Glutaredoxin 3 poses a problem of mixed chemistry at this site: nonpolar side chains on its strands lie beside a helix bearing both charges and loops with polar backbone groups. A binder must cover such a surface while compensating for the water it displaces.

Target sequence: MSWVMMTKPGCNYCTKAKALLKSNNISFSVSDHDTPEKVQRFKDAGYTTFPQIFHDGVRIGGFDDLEQYLEV

Starting nanobody (VHH): DVQLVESGGGLVQAGGSLRLSCAASGFIDENATNYWGRQAPGKGREWVSFIILVADVVAYASSVKGRFTISRDNAKNTLYLQMNNLKPEDTALYYCAKLEPVGGRYYLSWGQGTQVTVSS

The two are predicted to dock like this:
């Protein structure tokens, strides 16, 4: 099982998403988008908001999507 | 129409190394997750390693961690799996796969695979 979160510096919803994963005892990796090159790749992939969350390589979505994924 | 073609399999002694390649026709898709998977005789398919390009993240199954390394050459549109310290239990058909988000759906494409046989 592998969880990955794409984040940026100063992202409040990223903090909330991390807390939600931790409260569910889920370990995860973070990919922080702290350079212009990383942000451009993020935008080129069609994403507009942080966070973006993946489970075993499959994108779940952002914070609201994570809440639904874990509570359904 | 050829999408994913694996190569580099063969017969190798335990403790040996092999490097697998997966050539993809067409474009580089930053949205896709690229996988190496395997299927041993009479067993189900299992993922071995994957890379999420847009996140610049790689992951490994616990059984291969520290021995296998996934990498990608964007210029050649080719995915690699470097396999070191091979064991007989690594014997399997190895395939690459690509999971693409298209609209609201995910499409999984598989190669035909390349056989790896590790002799004791």
């Amino acid at each position: 099982m592998s969880w990955v979160m794409m984040t940026k510096p100063g992202c409040n919803y990223c903090t909330k998403a991390k807390a939600l994963l931790k409260s569910n005892n889920i370990s995860f990796s973070v990919s922080d988008h702290d350079t212009p090159e990383k942000v451009q790749r993020f935008k080129d992939a069609g994403y507009t908001t942080f966070p973006q969350i993946f489970h075993d390589g499959v994108r779940i979505g952002g914070f609201d999507d994570l809440e639904q994924y874990l509570e359904v | 129409d050829v999408q994913l073609v694996e190569s580099g399999g063969g017969l190798v002694q335990a403790g040996g190394s092999l490097r697998l390649s997966c050539a993809a026709s067409g474009f580089i898709d930053e949205n896709a997750t690229n996988y190496w998977g395997r299927q041993a005789p009479g067993k189900g398919r299992e993922w071995v390693s994957f890379i999420i390009l847009v996140a610049d993240v790689v992951a490994y199954a616990s059984s291969v961690k520290g021995r296998f390394t996934i990498s990608r050459d964007n210029a050649k549109n080719t995915l690699y799996l470097q396999m070191n310290n091979l064991k007989p239990e690594d014997t399997a058909l190895y395939y690459c796969a690509k999971l693409e988000p298209v609209g609201g759906r995910y499409y999984l494409s598989w190669g035909q695979g390349t056989q790896v046989t590790v002799s004791s």

All structures and outcomes were computed rather than measured. Numbering runs sequentially along each chain and follows no antibody scheme.

Initially, the binder's CDR2 lay over target Val4, Met6 and Phe54, CDR1 reached from target Arg41 and Ala45 to Asp56 and Gly57, and CDR3 met target Val58 and Arg59. Each variant was built on the best design so far and compared with it.

The CDR1 replacement E30L ranked higher and was carried forward. Binder Glu30 had formed a salt bridge with target Arg41, whereas leucine rested against target Ala45. An exposed ion pair often yields little once desolvation is paid for, so nonpolar contact with the helix may have been worth more.

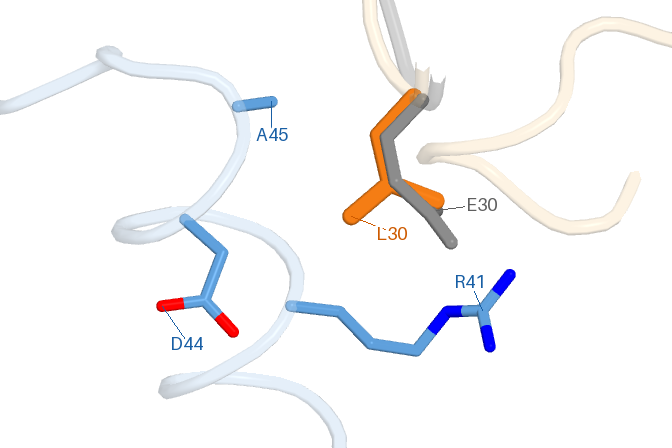
E30L beside target Arg41, Asp44 and Ala45, with the old side chain gray, the new one orange and target residues blue. In every panel, a dashed line is a polar contact in that particular model; only those that persist from model to model count as bonds in the text.

With N31D, I52L, L99V and Y106S, computed binding went down sharply. Binder Asn31 had hydrogen-bonded to the backbone of target Ala45, while binder Ile52 covered target Val4, Phe54 and Gly57, and Leu99 met target Val58. The variant could not be placed reliably, leaving the cause open, although aspartate lacks asparagine's hydrogen-bond donor.

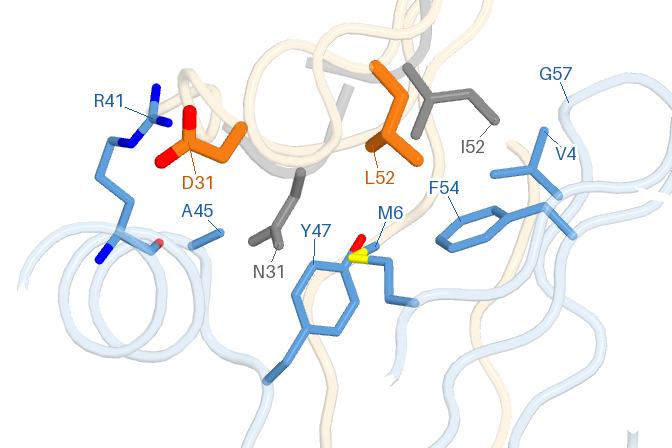
I52L and N31D with target Val4, Ala45, Phe54, Gly57 and neighbors.

The combination F50L, I52L, L99V and Y106F ranked far lower. Binder Phe50 had lain against target Ser2, Asp56 and Gly57, adjoining the patch under binder Ile52. No dependable pose emerged. The new side chains were all hydrophobic, which suggests that shape mattered as well as nonpolar character.

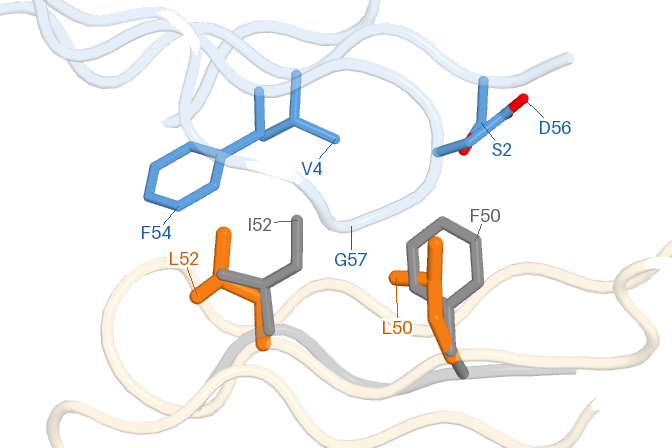
I52L and F50L with target Ser2, Val4, Phe54, Asp56 and Gly57.

Predicted affinity was much lower for L30E, A55G, P101F and Y106P. This variant undid the earlier leucine replacement and removed the methyl of binder Ala55, a residue that had touched target Met6. Moving a proline within CDR3 could also have reshaped that loop, but the modelled complex was too uncertain to tell.

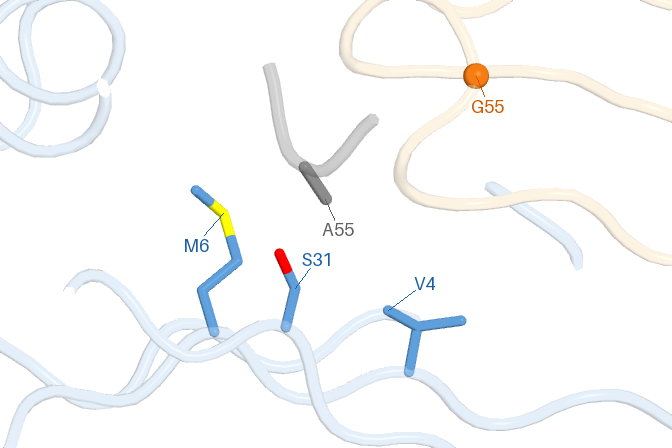
A55G near target Val4, Met6 and Ser31, with the variant laid onto the earlier design's pose.

Together, L30A, N31I, Y35N and A55E ranked far lower. Binder Asn31 and Tyr35 had hydrogen-bonded to the target backbone at Ala45 and Asp56, respectively. Isoleucine has no polar side-chain group, asparagine lacks tyrosine's reach, and glutamate would put a charge beside target Met6. Without a trustworthy pose, these remained possible causes only.

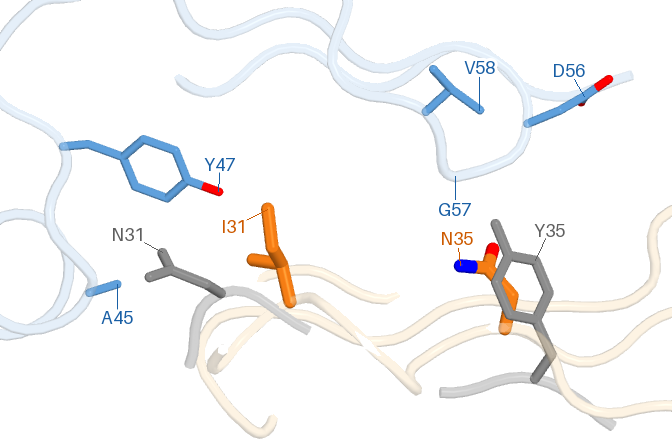
N31I and Y35N with target Ala45, Tyr47, Asp56, Gly57 and Val58.

For P101W alone, computed binding went down. Binder Pro101 in CDR3 had made no persistent target contact, and the variant's placement was uncertain, so the contacts offered no explanation.

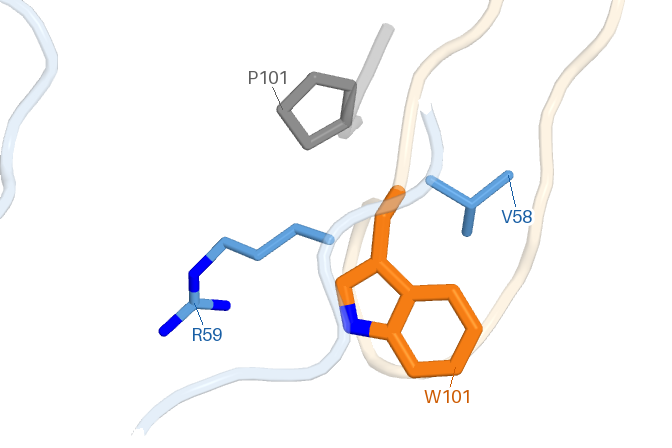
P101W near target Val58 and Arg59, with the variant superimposed on the earlier design's pose.

T33Y gave a much lower predicted affinity. Binder Thr33 had sat against target Gly57 and hydrogen-bonded to its backbone. Glycine allows a very close approach, and a tyrosine ring may have been too large for that space, though no reliable structure confirmed it.

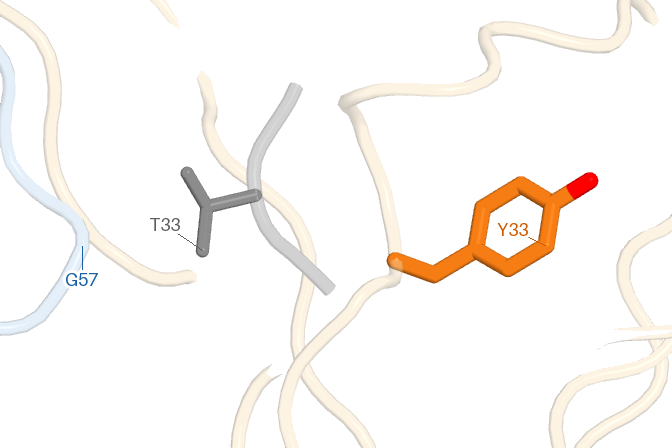
T33Y near target Gly57, with the variant laid onto the earlier design's pose.

On its own, A55G ranked lower. Binder Ala55 had combined contact with target Met6 and a backbone hydrogen bond to target Ser31. The new arrangement was unresolved, but losing a methyl and loosening CDR2 were both plausible costs.

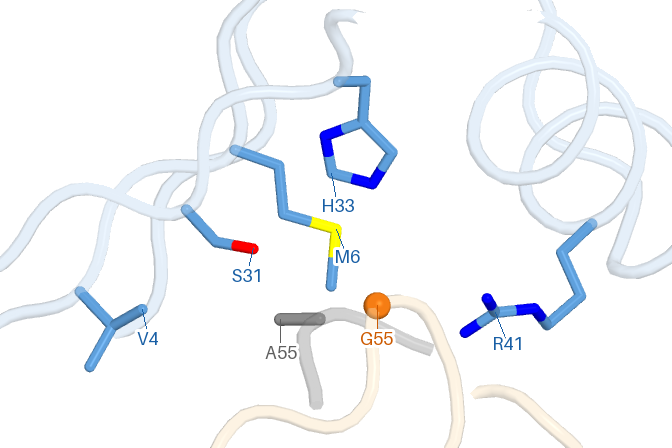
A55G with target Val4, Met6, Ser31, His33 and Arg41.

Y35R, A55D, L99H and Y106F sent computed binding down steeply. Charged or polar groups replaced the binder's nonpolar partners for target Met6 and Val58, and arginine replaced the tyrosine bonded to the backbone of target Asp56. Burying such groups may have been costly, although their positions could not be established.

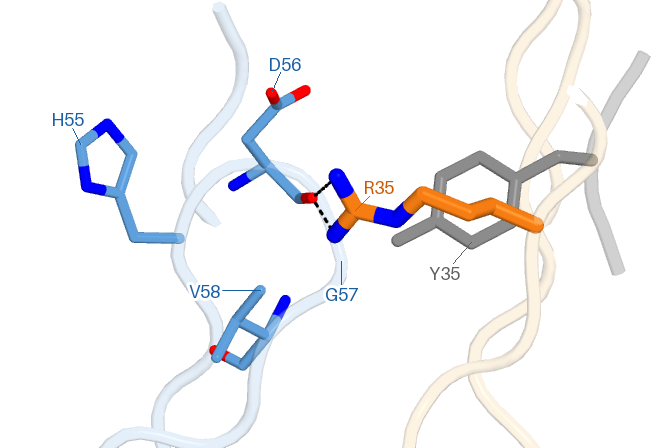
Y35R with target His55, Asp56, Gly57 and Val58.

The N31Y variant ranked far lower. Binder Asn31 had both touched target Ala45 and hydrogen-bonded to its backbone. Tyrosine carries its polar group much farther out and may not have fitted against the helix, an inference made without a settled pose.

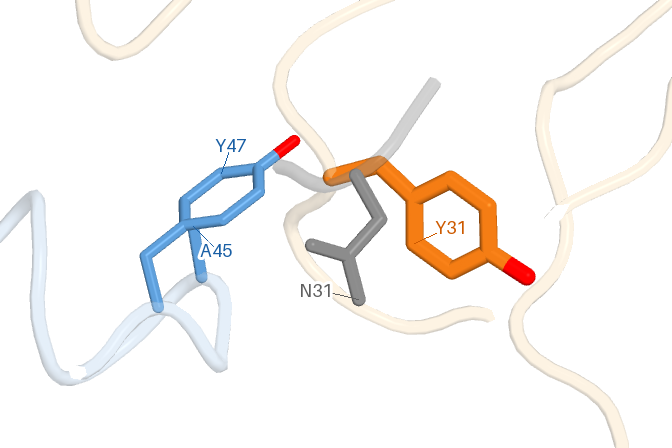
N31Y with target Ala45 and Tyr47.

With L53I, P101W, V102R and Y106D, predicted affinity was higher, and all four replacements were kept. Binder Trp101 now lay against target Tyr47 and Arg59, whose aromatic and cationic groups suit an indole ring. Binder Ile53 preserved the backbone hydrogen bond to target Arg41, Arg102 found no lasting partner, and Asp106 grazed target Val58 where tyrosine had by then only brushed Arg59. Binder Asn31 lost its packing against target Ala45. The tryptophan contacts were an appealing explanation, but P101W alone had ranked lower, so any benefit apparently depended on the accompanying replacements.

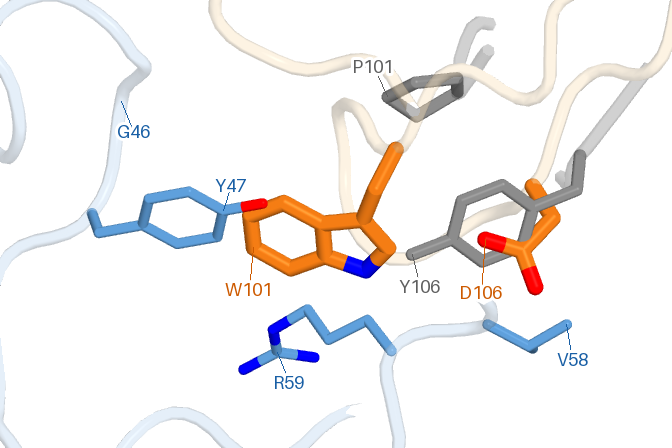
P101W and Y106D with target Gly46, Tyr47, Val58 and Arg59.

After W101M, computed binding went down sharply. Methionine still reached target Tyr47 and Arg59 and added Gly46, but binder Leu30 lost the contacts it now had with target Arg41, Asp44 and Ala45. Gains elsewhere, including a salt bridge from binder Asp56 to target Arg41, did not compensate. A flexible chain seemed a poor substitute for the broad ring.

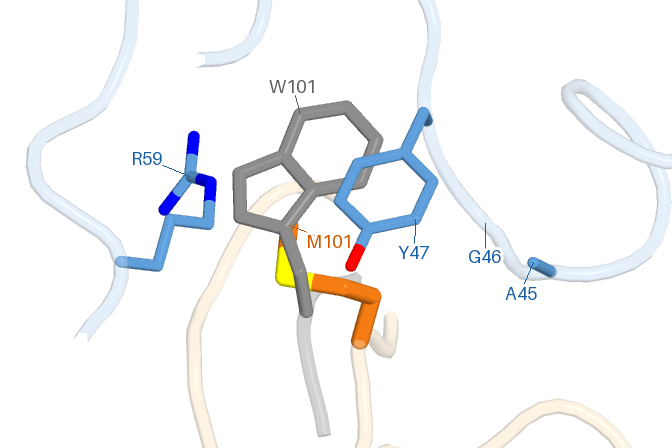
W101M with target Ala45, Gly46, Tyr47 and Arg59, the old binder laid onto the new pose.

The variant carrying L30E, V54W, V57Y and D106Y ranked lower. Its aromatic residues extended their reach: binder Trp54 added target His33, Phe42 and Phe54, Tyr57 added target Ser29, and Tyr106 hydrogen-bonded to the backbone of target Arg59. However, binder Glu30 scarcely met target Arg41, Ile52 left target Val4 and Gly57, and Ala55 lost its bond to target Ser31. The added bulk may have unseated CDR2, though its effect could not be separated from that of losing Leu30.

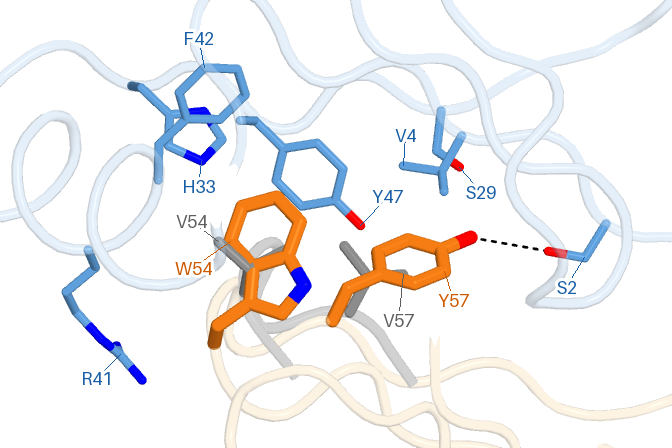
V54W and V57Y with target Val4, Ser29, His33, Phe42, Tyr47 and neighbors.

Predicted affinity was far lower with W101L. Leucine touched target Gly46 and Tyr47 but no longer Arg59, which formed a salt bridge with binder Asp106. Binder Thr33 lost its hydrogen bond to target Gly57, Ile52 lost contact with that same glycine, and Leu30 parted from target Arg41. As with methionine, a smaller nonpolar residue appeared to disturb contacts well beyond CDR3.

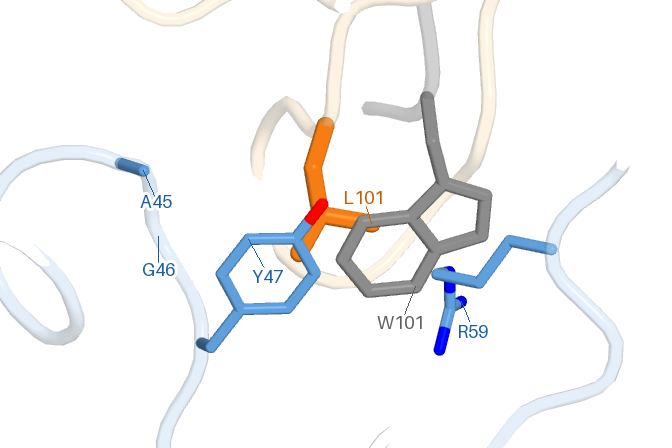
W101L with target Ala45, Gly46, Tyr47 and Arg59.

With D29P, computed binding went up, and the replacement was retained. Neither residue at this CDR1 position made steady contact with the target, but binder Asn31 regained its packing against target Ala45. Proline restricts the backbone and may have steadied the loop, although removing a charge could also have contributed.

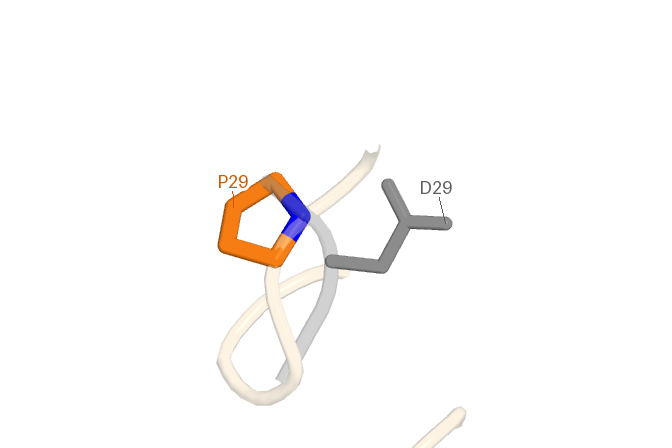
D29P in the binder, with no target residue close enough to be drawn.

In this new background, A55G ranked lower. Glycine kept the backbone hydrogen bond to target Ser31 but lost contact with Met6. Binder Ile52 also left target Val4 and Gly57, and Val54 lost its backbone bond to target Arg41. New contacts from binder Asn31 and a salt bridge between binder Asp56 and target Arg41 did not make up the difference. Both tests of A55G alone suggested that the methyl helped seat CDR2.

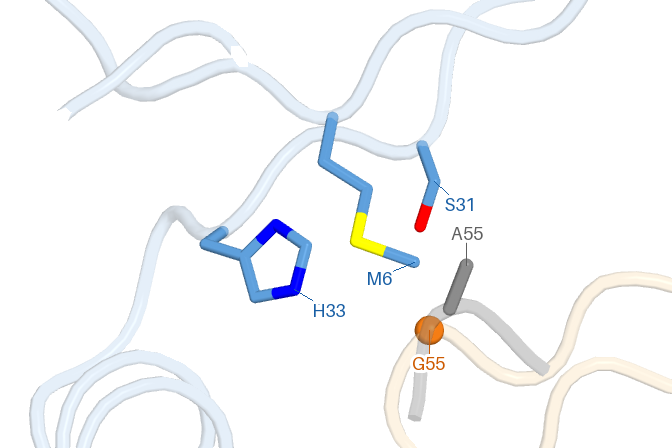
A55G with target Met6, Ser31 and His33.

The best design overall carried D29P, E30L, L53I, P101W, V102R and Y106D. It ranked far higher than the start, and its interface was predicted with confidence.

Final sequence: DVQLVESGGGLVQAGGSLRLSCAASGFIPLNATNYWGRQAPGKGREWVSFIIIVADVVAYASSVKGRFTISRDNAKNTLYLQMNNLKPEDTALYYCAKLEWRGGRDYLSWGQGTQVTVSS

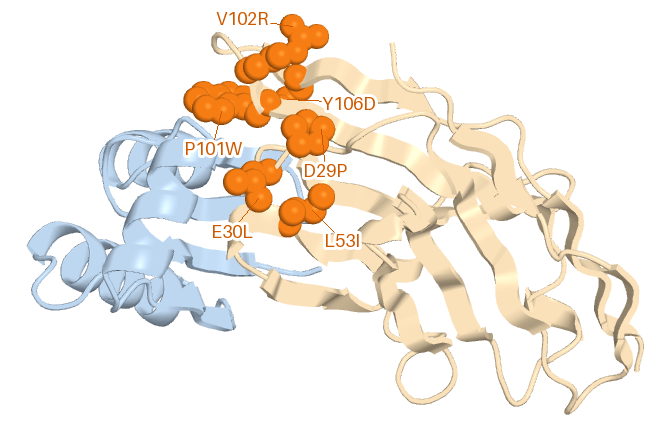
The final complex, with the target pale blue, the binder pale orange and side chains that differ from the start as orange spheres.

The predictions favored a closely fitted nonpolar CDR2, with binder Phe50, Ile52, Val54, Ala55 and Val57 covering the surface around target Val4, Met6, Phe54 and Gly57. Of these, only Ala55 was tested alone, and it was preferred to glycine. In CDR1, they favored proline at 29, leucine at 30 against the target helix, and compact polar residues at 31 and 33, while binder Tyr35 supplied a hydrogen bond to the target backbone. In CDR3, Leu99 covered target Val58, and tryptophan at 101 was preferred against target Tyr47 and Arg59 once its companion replacements were present.

The predictions argued against tyrosine at binder positions 31 and 33, against exchanging Trp101 for methionine or leucine, and, less certainly, against charge or extra bulk on the nonpolar face of CDR2. New salt bridges and wider contacts did not raise predicted affinity when existing packing was lost along the way.